The target is the bacterial large ribosomal subunit protein bL9, which helps build the ribosome's large subunit by binding its RNA. The binder is a 74-residue minibinder made mostly of two helices. Everything here, structures and outcomes alike, comes from computation, and no binding has been measured in a laboratory.

Target sequence: MKVILLKDVKGLGKLGEIKNVADGYARNFLIKNKLALEATESNIKYVKSQLDALQKKNERKFENAKELKEVIESLNVVIKAKAGESGKLFGSITSEDIALALKEQHNLEIDKKIIETEPIKLVGEYIVDVRLGMNVIAKLKVKIESDCP

Starting binder sequence: GRAERIRQLRLIIKFVLRQMEREVQVLEEKLERAKGGSAADRRARRAARAAFRGNMIELSKNLNIYQRELAALQ

Modelled complex:
Amino acid sequence: MKVILLKDVKGLGKLGEIKNVADGYARNFLIKNKLALEATESNIKYVKSQLDALQKKNERKFENAKELKEVIESLNVVIKAKAGESGKLFGSITSEDIALALKEQHNLEIDKKIIETEPIKLVGEYIVDVRLGMNVIAKLKVKIESDCP
Amino acid sequence: GRAERIRQLRLIIKFVLRQMEREVQVLEEKLERAKGGSAADRRARRAARAAFRGNMIELSKNLNIYQRELAALQ
């Protein structure tokens, strides 16, 4: 049976490719799990239209990610925390604390899950990676200051 | 300082305005793909318009916040 793929399928092919496979594999796995359609003329037209839409969406996402990177890299985030004489924090600063600071200081909502940092335990200046998708990474400047007195 | 914040706000506002432009493009593409008379096409167009309205409301709220802050600094 000839099928057109709706997704990348490991060991078989990529989205939009037409593959000739055993009928049982096509019907009971690929088509059943919405990984492919039978390669009829109308299904090929449908899949190619969906692929074009996906490609345009990805191009827009990449441009969005590049522009958001520029915004993020222009920002300064300052977090005040209690610290001892050595500059060691009594707790730690996590990606959740950084996401909250971005919202509070810049009204920028960033999911804590895309902020990559180990817990920060010392005052100082840090650069934190923010994964924006499409292989775009923004470098966010974070300053951890000791709370005055 | 003030000058740096003005620069930051201009970048953020530019980003939000481009997101609004992209929402218009996405709506136009979805309406074009569903321009027929079928029930599925009508449902797709209704869903596209609803998503557009919701997204534009949120973008407009954010834009207003940034524009007010920028005006206060100028």

The site is mostly one face of a long target helix, with contacts spread from Ser49 to Ser74. It continues into the loop at Leu75 and Asn76, then picks up a second patch at Gln105, His106, Asn107 and Glu109. The surface is mixed. Glu63, Glu67 and Glu70 are acidic, Lys56 and Arg60 are basic, and Leu68, Val71 and Leu75 offer greasy footing.

In the starting model, binder helix 1 does most of the work. Its early residues lie near target Ser74 and His106, and its later ones reach back toward Arg60 and Ala53. Arg18 and Arg22 pair with target Glu67, Glu29 pairs with target Arg60, and Phe15 packs among Asn64, Glu67, Leu68 and Val71. Binder helix 2 adds a smaller contact near target Asn107, through Ile65 and Tyr66.

Each round makes two swaps in the best design so far, so an outcome belongs to the pair unless another round separates them.

## Round 1: Phe15Tyr and Asn64Ile

The first round swaps Phe15 for Tyr on helix 1 and Asn64 for Ile on helix 2. The double variant's predicted grip on the target is tighter than before, and both swaps are carried forward. Tyr15 still packs on target Glu67, Leu68 and Val71, and now hydrogen-bonds to target Asn64. Arg22 loses its own hydrogen bond to that Asn. Binder residue 64 has no steady target contact before or after. The likely benefit is that Tyr keeps an aromatic ring while adding a polar hydroxyl.

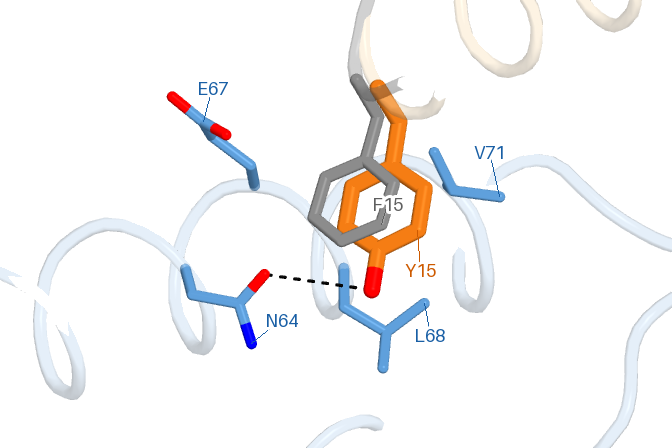
Close-up of Phe15Tyr, with the old side chain gray, the new one orange, and target residues Asn64, Glu67, Leu68 and Val71 blue. Only one of the repeated predictions is pictured each time, with dashes for its possible hydrogen bonds; the text follows the consensus of the predictions, so the two can differ.

## Round 2: Ile12Tyr and Arg33Phe

Both swaps fall on helix 1 and introduce an aromatic ring. The predicted grip of this variant loosens by a wide margin, so the best design so far stands. Ile12 had made light contact with target Val71 and Leu75, and Arg33 with target Ala53. With the new pair, the model no longer settles on a reliable placement. Tyr may simply be too bulky for position 12, though Arg33Phe could share the blame.

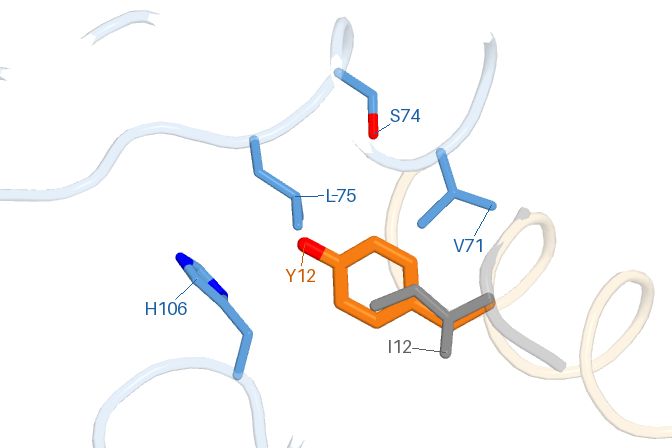
Close-up of Ile12Tyr, laid onto the earlier design's pose, with target residues Val71, Ser74, Leu75 and His106.

## Round 3: Ala40Arg and Asn62Lys

Two helix 2 positions change here, each gaining a positive charge. The prediction flags the pair as probably indistinguishable from the best design so far, which is kept. Residue 40 touches nothing on the target in either version. Asn62 gives up a hydrogen bond to target Asn107, and Lys62 only brushes that residue. The lost bond apparently matters little, or something offsets it; the contacts don't say which.

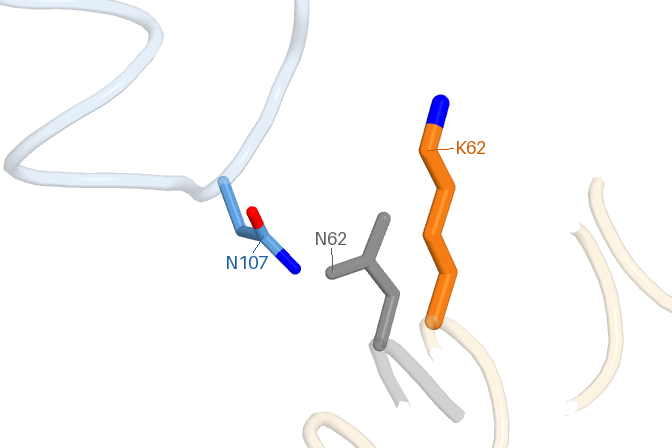
Close-up of Asn62Lys, with target residue Asn107.

## Round 4: Leu11Tyr and Asn62His

This round puts Tyr at position 11 on helix 1 and His at position 62 on helix 2. Under these swaps, predicted binding is far worse, and neither is kept. Leu11 had packed on target Glu70 and Asn62 had hydrogen-bonded to target Asn107, but the new complex has no dependable pose from which to read replacements. Tyr's extra bulk at position 11 is a plausible cause, not an isolated one.

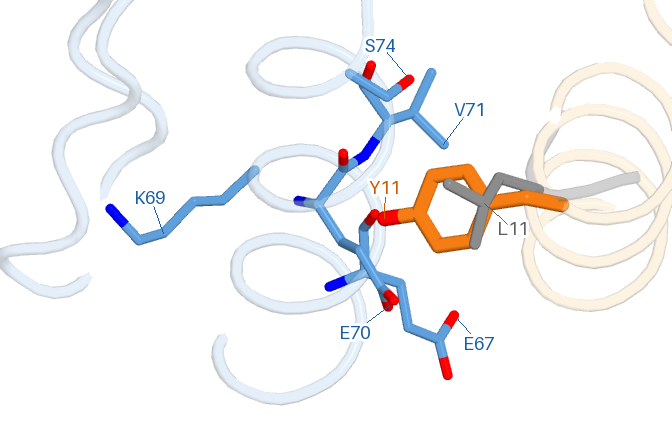
Close-up of Leu11Tyr, laid onto the earlier design's pose, with target residues Glu67, Lys69, Glu70, Val71 and Ser74.

## Round 5: Gln25Glu and Tyr66His

Gln25 on helix 1 becomes Glu, and Tyr66 on helix 2 becomes His. The affinity predicted for this pair exceeds that of the best design so far, and both swaps are carried forward. His66 keeps a side-chain hydrogen bond to the backbone of target His106, but loses Tyr's bond and packing at target Asn107. Residue 25 only grazes target Arg60 in both versions. A negative charge near that Arg may help, which would fit the gain despite the thinner contact at position 66.

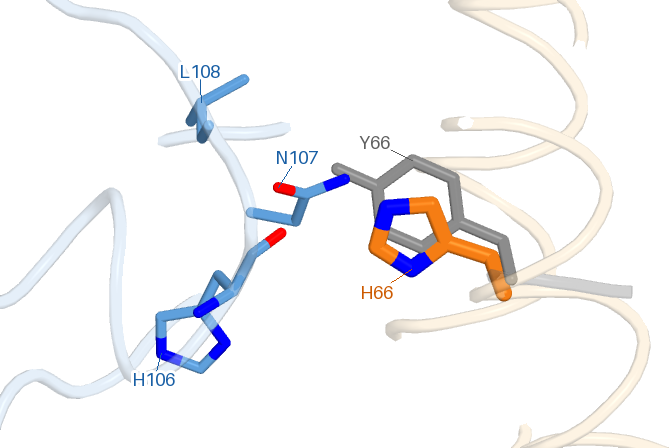
Close-up of Tyr66His, with target residues His106, Asn107 and Leu108.

## Round 6: Leu11Asn and His66Gln

Position 11 on helix 1 takes Asn, and position 66 on helix 2 takes Gln. The variant behaves in the prediction as a compromised binder, so the best design so far is unchanged. Leu11's packing on target Glu70 gives way to slight contact with Val71 and Ser74. Gln66 preserves the bond to the His106 backbone. Nearby, Gln8 stops packing on target Ser74, while Asn62 trades its bond to the Asn107 side chain for one to its backbone. The shorter, polar Asn probably fills position 11 less well than Leu.

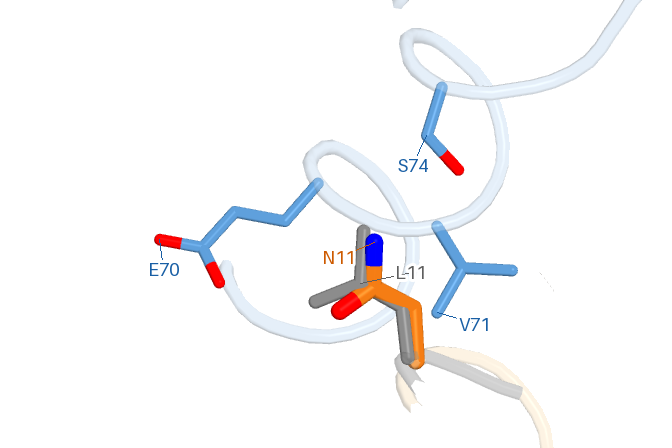
Close-up of Leu11Asn, with target residues Glu70, Val71 and Ser74.

## Round 7: Arg5Asn and Glu25Arg

Both swaps are on helix 1, one near its start and one further along. The variant's predicted grip on the target is much looser than before, and both are dropped. Arg5 had hydrogen-bonded to target His106, and Glu25 had sat lightly beside target Arg60. No trustworthy pose shows what the new side chains do. Arg25 would bring a positive charge toward another positive charge, a likely penalty, while Asn5 is much shorter than the Arg it replaces.

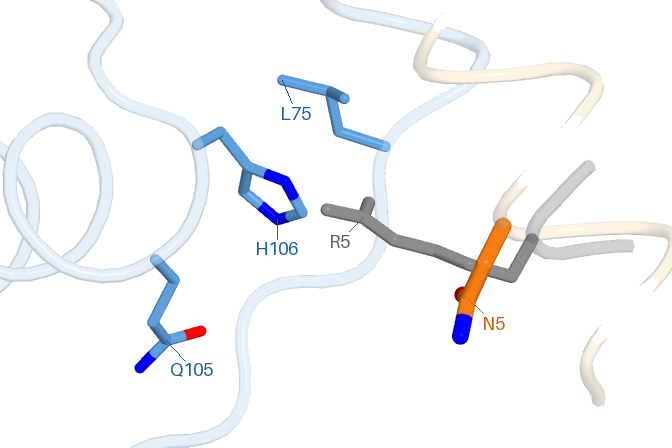
Close-up of Arg5Asn, with target residues Leu75, Gln105 and His106.

## Round 8: Arg5Glu and Glu29Gln

Helix 1 changes twice again, with Arg5 becoming Glu and Glu29 becoming Gln. The grip of this variant is predicted to loosen greatly, leaving the best design so far in place. The swaps remove Arg5, which had bonded to target His106, and Glu29, which had formed a salt bridge with target Arg60. The new arrangement can't be modelled with confidence. Uncharged Gln cannot rebuild a salt bridge, which probably contributes.

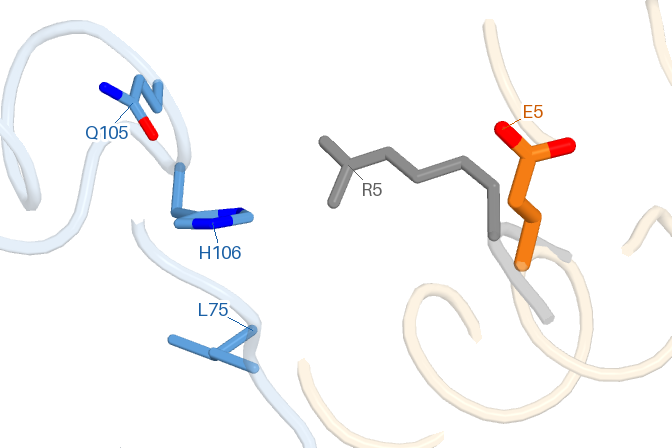
Close-up of Arg5Glu, with target residues Leu75, Gln105 and His106.

## Round 9: Arg7Gly and Gln19Met

On helix 1, Arg7 is cut back to Gly and Gln19 becomes Met. The pair is flagged as probably looser than the best design so far, and it isn't kept. Gly7 loses a faint contact with target Ser74. Gln19 had hydrogen-bonded to target Asn64, whereas Met19 merely skims it. Met's nonpolar side chain cannot replace that bond, a likely part of the loss.

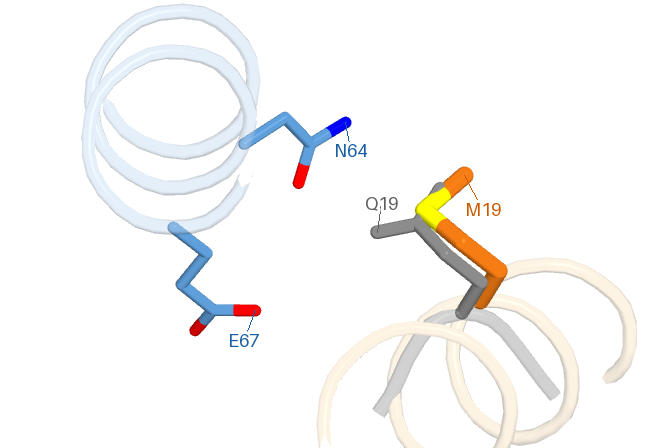
Close-up of Gln19Met, with target residues Asn64 and Glu67.

## Round 10: Ile12Leu and Asn62Lys

Ile12 on helix 1 becomes Leu, and Asn62 on helix 2 becomes Lys. Under this pair, binding to the target is predicted to be better, and both swaps are carried forward. Leu12 now packs on target Val71, where Ile12 had made only light contact. Lys62 loses the hydrogen bond to target Asn107 and lightly touches Asn107 and Glu109 instead. The improved nonpolar contact at position 12 is the likelier source of the gain, though the pair is not separated.

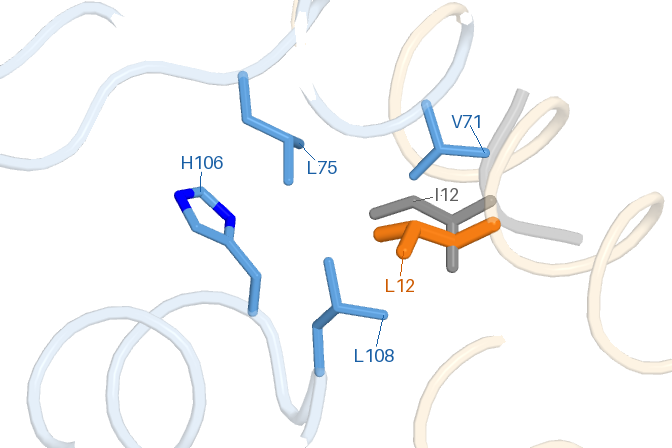
Close-up of Ile12Leu, with target residues Val71, Leu75, His106 and Leu108.

## Round 11: Glu4Gln and Leu12Gln

Two helix 1 residues become Gln. The predicted affinity trails that of the best design so far by a large margin, and both swaps are discarded. Glu4 had only grazed target Ser74, while Leu12 had packed on target Val71. The model now finds no pose it can stand behind. A polar Gln is probably a poor partner for Val71, which makes position 12 the more obvious suspect.

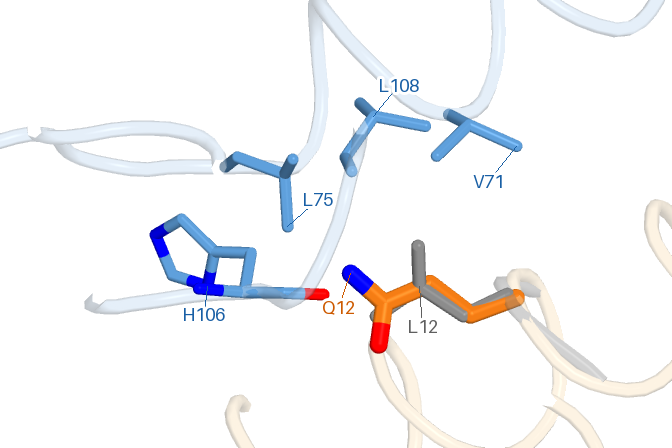
Close-up of Leu12Gln, laid onto the earlier design's pose, with target residues Val71, Leu75, His106 and Leu108.

## Round 12: Arg5Tyr and Gln19Leu

Arg5 becomes Tyr and Gln19 becomes Leu, both on helix 1. This variant behaves as a badly compromised binder in the prediction, and the best design so far holds. Arg5 had by now bonded to both the backbone of target Gln105 and the side chain of His106; Gln19 had only light contact with target Asn64. The replacement contacts can't be read reliably. Tyr's single hydroxyl offers less hydrogen-bonding capacity than Arg, a reasonable but unproven explanation.

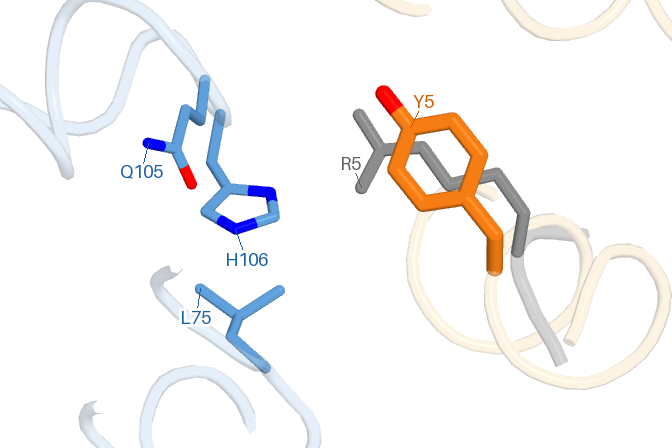
Close-up of Arg5Tyr, laid onto the earlier design's pose, with target residues Leu75, Gln105 and His106.

## Round 13: Leu11Glu and Arg22Met

Helix 1 gains a charge at position 11 and loses one at position 22. The variant's predicted grip is far looser than before, so neither swap stays. Glu11 leaves target Glu70 and packs on Ser74. Met22 packs on target Glu63 and Asn64, but Arg22's hydrogen bond to Asn64 and salt bridge with Glu67 are gone. New contacts from Leu12, Gln19 and Arg33 evidently don't compensate. Losing the charge pairing with Glu67 is a likely cost.

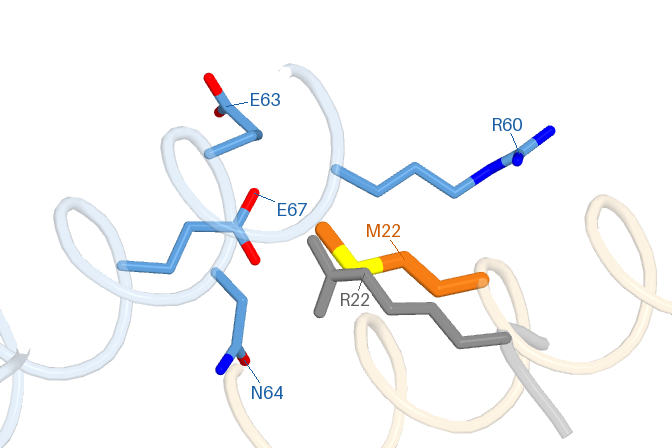
Close-up of Arg22Met, with target residues Arg60, Glu63, Asn64 and Glu67.

## Round 14: Leu11Phe and Glu25Ala

On helix 1, Leu11 becomes Phe and Glu25 becomes Ala. The variant's grip is predicted to loosen sharply, and the best design so far remains. Leu11's packing on target Glu70 and Glu25's light touch on target Arg60 have no clear successors, because the pose is uncertain. Phe is larger than Leu and may not fit, while Ala removes a favorable charge. The round cannot divide the loss between them.

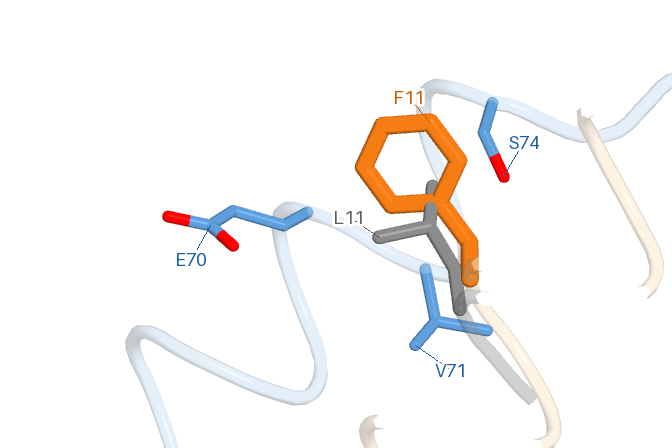
Close-up of Leu11Phe, with target residues Glu70, Val71 and Ser74.

## Round 15: Tyr15Ile and Arg33Asp

Tyr15 becomes Ile and Arg33 becomes Asp, both on helix 1. The prediction flags the pair as probably much looser than the best design so far, and it goes no further. Tyr15 had bonded to target Asn64 and packed on Asn64, Glu67, Leu68 and Val71. Arg33 had lightly touched target Gln50 and Ala53. No pose is firm enough to show the new contacts. Ile lacks both the ring and the hydroxyl of Tyr, which probably hurts.

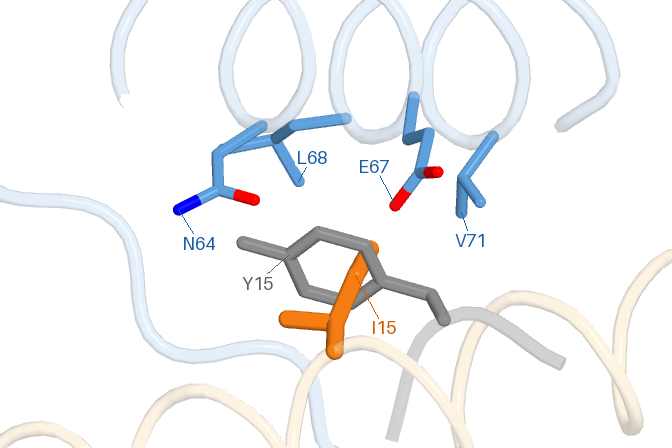
Close-up of Tyr15Ile, with target residues Asn64, Glu67, Leu68 and Val71.

## Round 16: Glu29Arg and Lys62Gln

Glu29 on helix 1 becomes Arg, and Lys62 on helix 2 becomes Gln. Under these swaps, predicted binding is worse, and the best design so far is retained. Glu29's salt bridge with target Arg60 is replaced by Arg29 packing against that same residue, like charge to like. Gln62 still brushes target Asn107 but no longer reaches Glu109. Repulsion at Arg60 is the likely main problem.

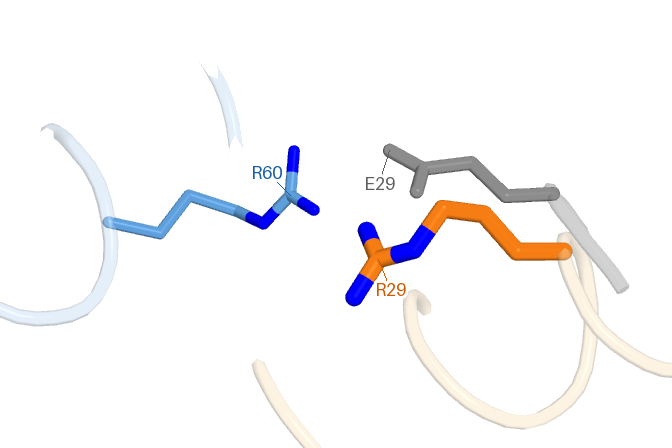
Close-up of Glu29Arg, with target residue Arg60.

## Round 17: Glu21Gln and Ile57Ala

One swap falls on each helix: Glu21Gln on the first, Ile57Ala on the second. The predicted affinity equals that of the best design so far, which is kept as it is. Neither position has a steady target contact before or after, so a flat result is consistent with the model.

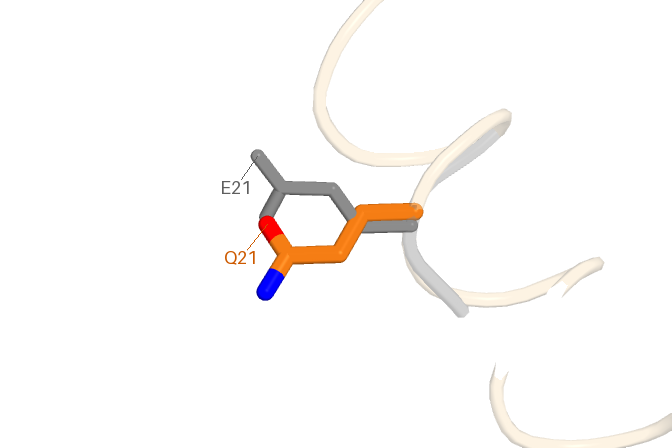
Close-up of Glu21Gln, with no target residue close enough to be drawn.

## Round 18: Arg5Asn and Tyr15Thr

Two helix 1 residues become smaller polar ones. The variant behaves as a severely compromised binder in the prediction, and both swaps are rejected. At stake are Arg5's bonds to target Gln105 and His106, and Tyr15's bond to Asn64 with its broad packing. The new pose is too uncertain to interpret. Thr keeps a hydroxyl but has no ring, so lost packing at position 15 probably matters, alongside the loss of Arg5.

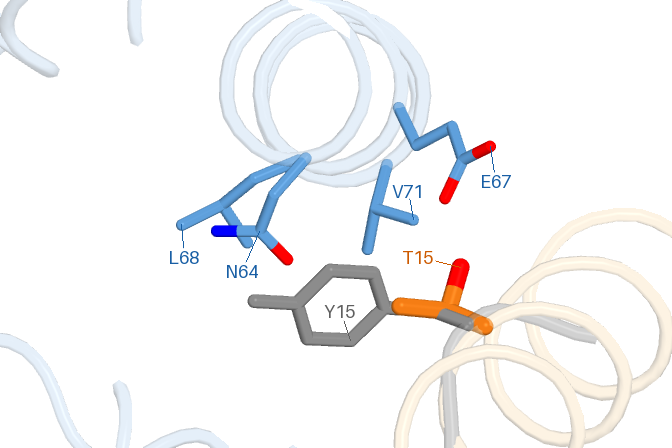
Close-up of Tyr15Thr, laid onto the earlier design's pose, with target residues Asn64, Glu67, Leu68 and Val71.

## Round 19: Ala40Arg and Gln67Ile

Both swaps are on helix 2. The variant's predicted grip on the target is tighter than before, and both are carried forward. Yet neither residue has a steady target contact in either version, so the contacts don't explain the gain. Ala40Arg also appeared in round 3, where its pair made no difference, but the partner and the background differed.

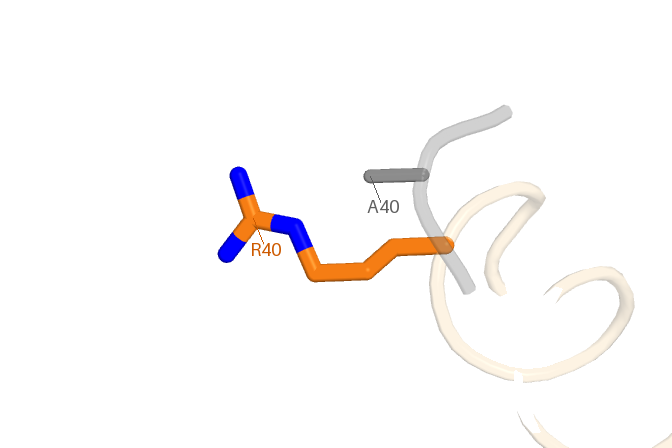
Close-up of Ala40Arg, with no target residue close enough to be drawn.

The round 19 variant is the overall best, with a predicted grip far tighter than the starting design's. It carries Ile12Leu, Phe15Tyr, Gln25Glu, Ala40Arg, Asn62Lys, Asn64Ile, Tyr66His and Gln67Ile.

Final binder sequence: GRAERIRQLRLLIKYVLRQMEREVEVLEEKLERAKGGSARDRRARRAARAAFRGNMIELSKKLIIHIRELAALQ

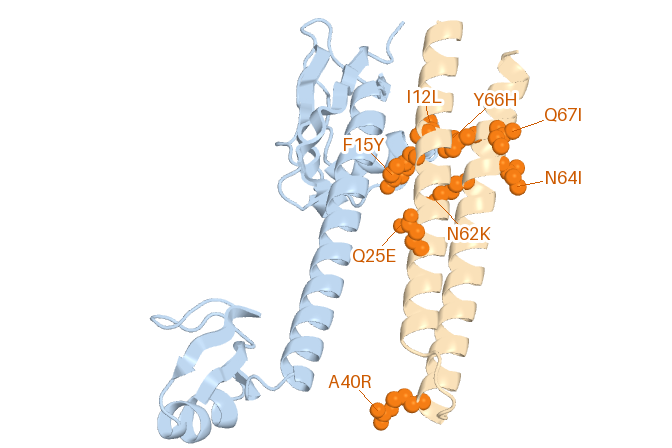
The whole final complex, with the target pale blue, the binder pale orange, and the side chains that differ from the start shown as orange spheres.

## What this target wants from a binder

The predictions favor a first helix that matches the target's long helix patch by patch. At position 15, they favor an aromatic ring with a hydroxyl: Tyr packs around Leu68 and Val71 while bonding to Asn64, and the rounds with Ile or Thr fare far worse. Positions 11 and 12 seem to want Leu. Every round replacing Leu11 loses ground, whether with a larger aromatic or a polar residue, and position 12 tolerates neither Tyr nor Gln in the pairs tried.

Charge should complement the target. Arg18 and Arg22 suit Glu67, while Glu29, and perhaps Glu25, suit Arg60; placing Arg near Arg60 is best avoided. Arg5 looks valuable beside Gln105 and His106, since every round that replaces it is predicted to be far worse. Gln19 and Arg33 are also safer left alone. All these losses come from paired swaps, so the share owed to each position remains uncertain.

Helix 2 is more forgiving. Lys62 and His66 both appear in improved pairs, although each makes less contact than the residue it replaced. Positions 40, 64 and 67 improve only in pairs and without steady target contact, so their benefit is a prediction without a visible cause. The sensible course is to protect the helix 1 contacts first, and test the helix 2 swaps one at a time.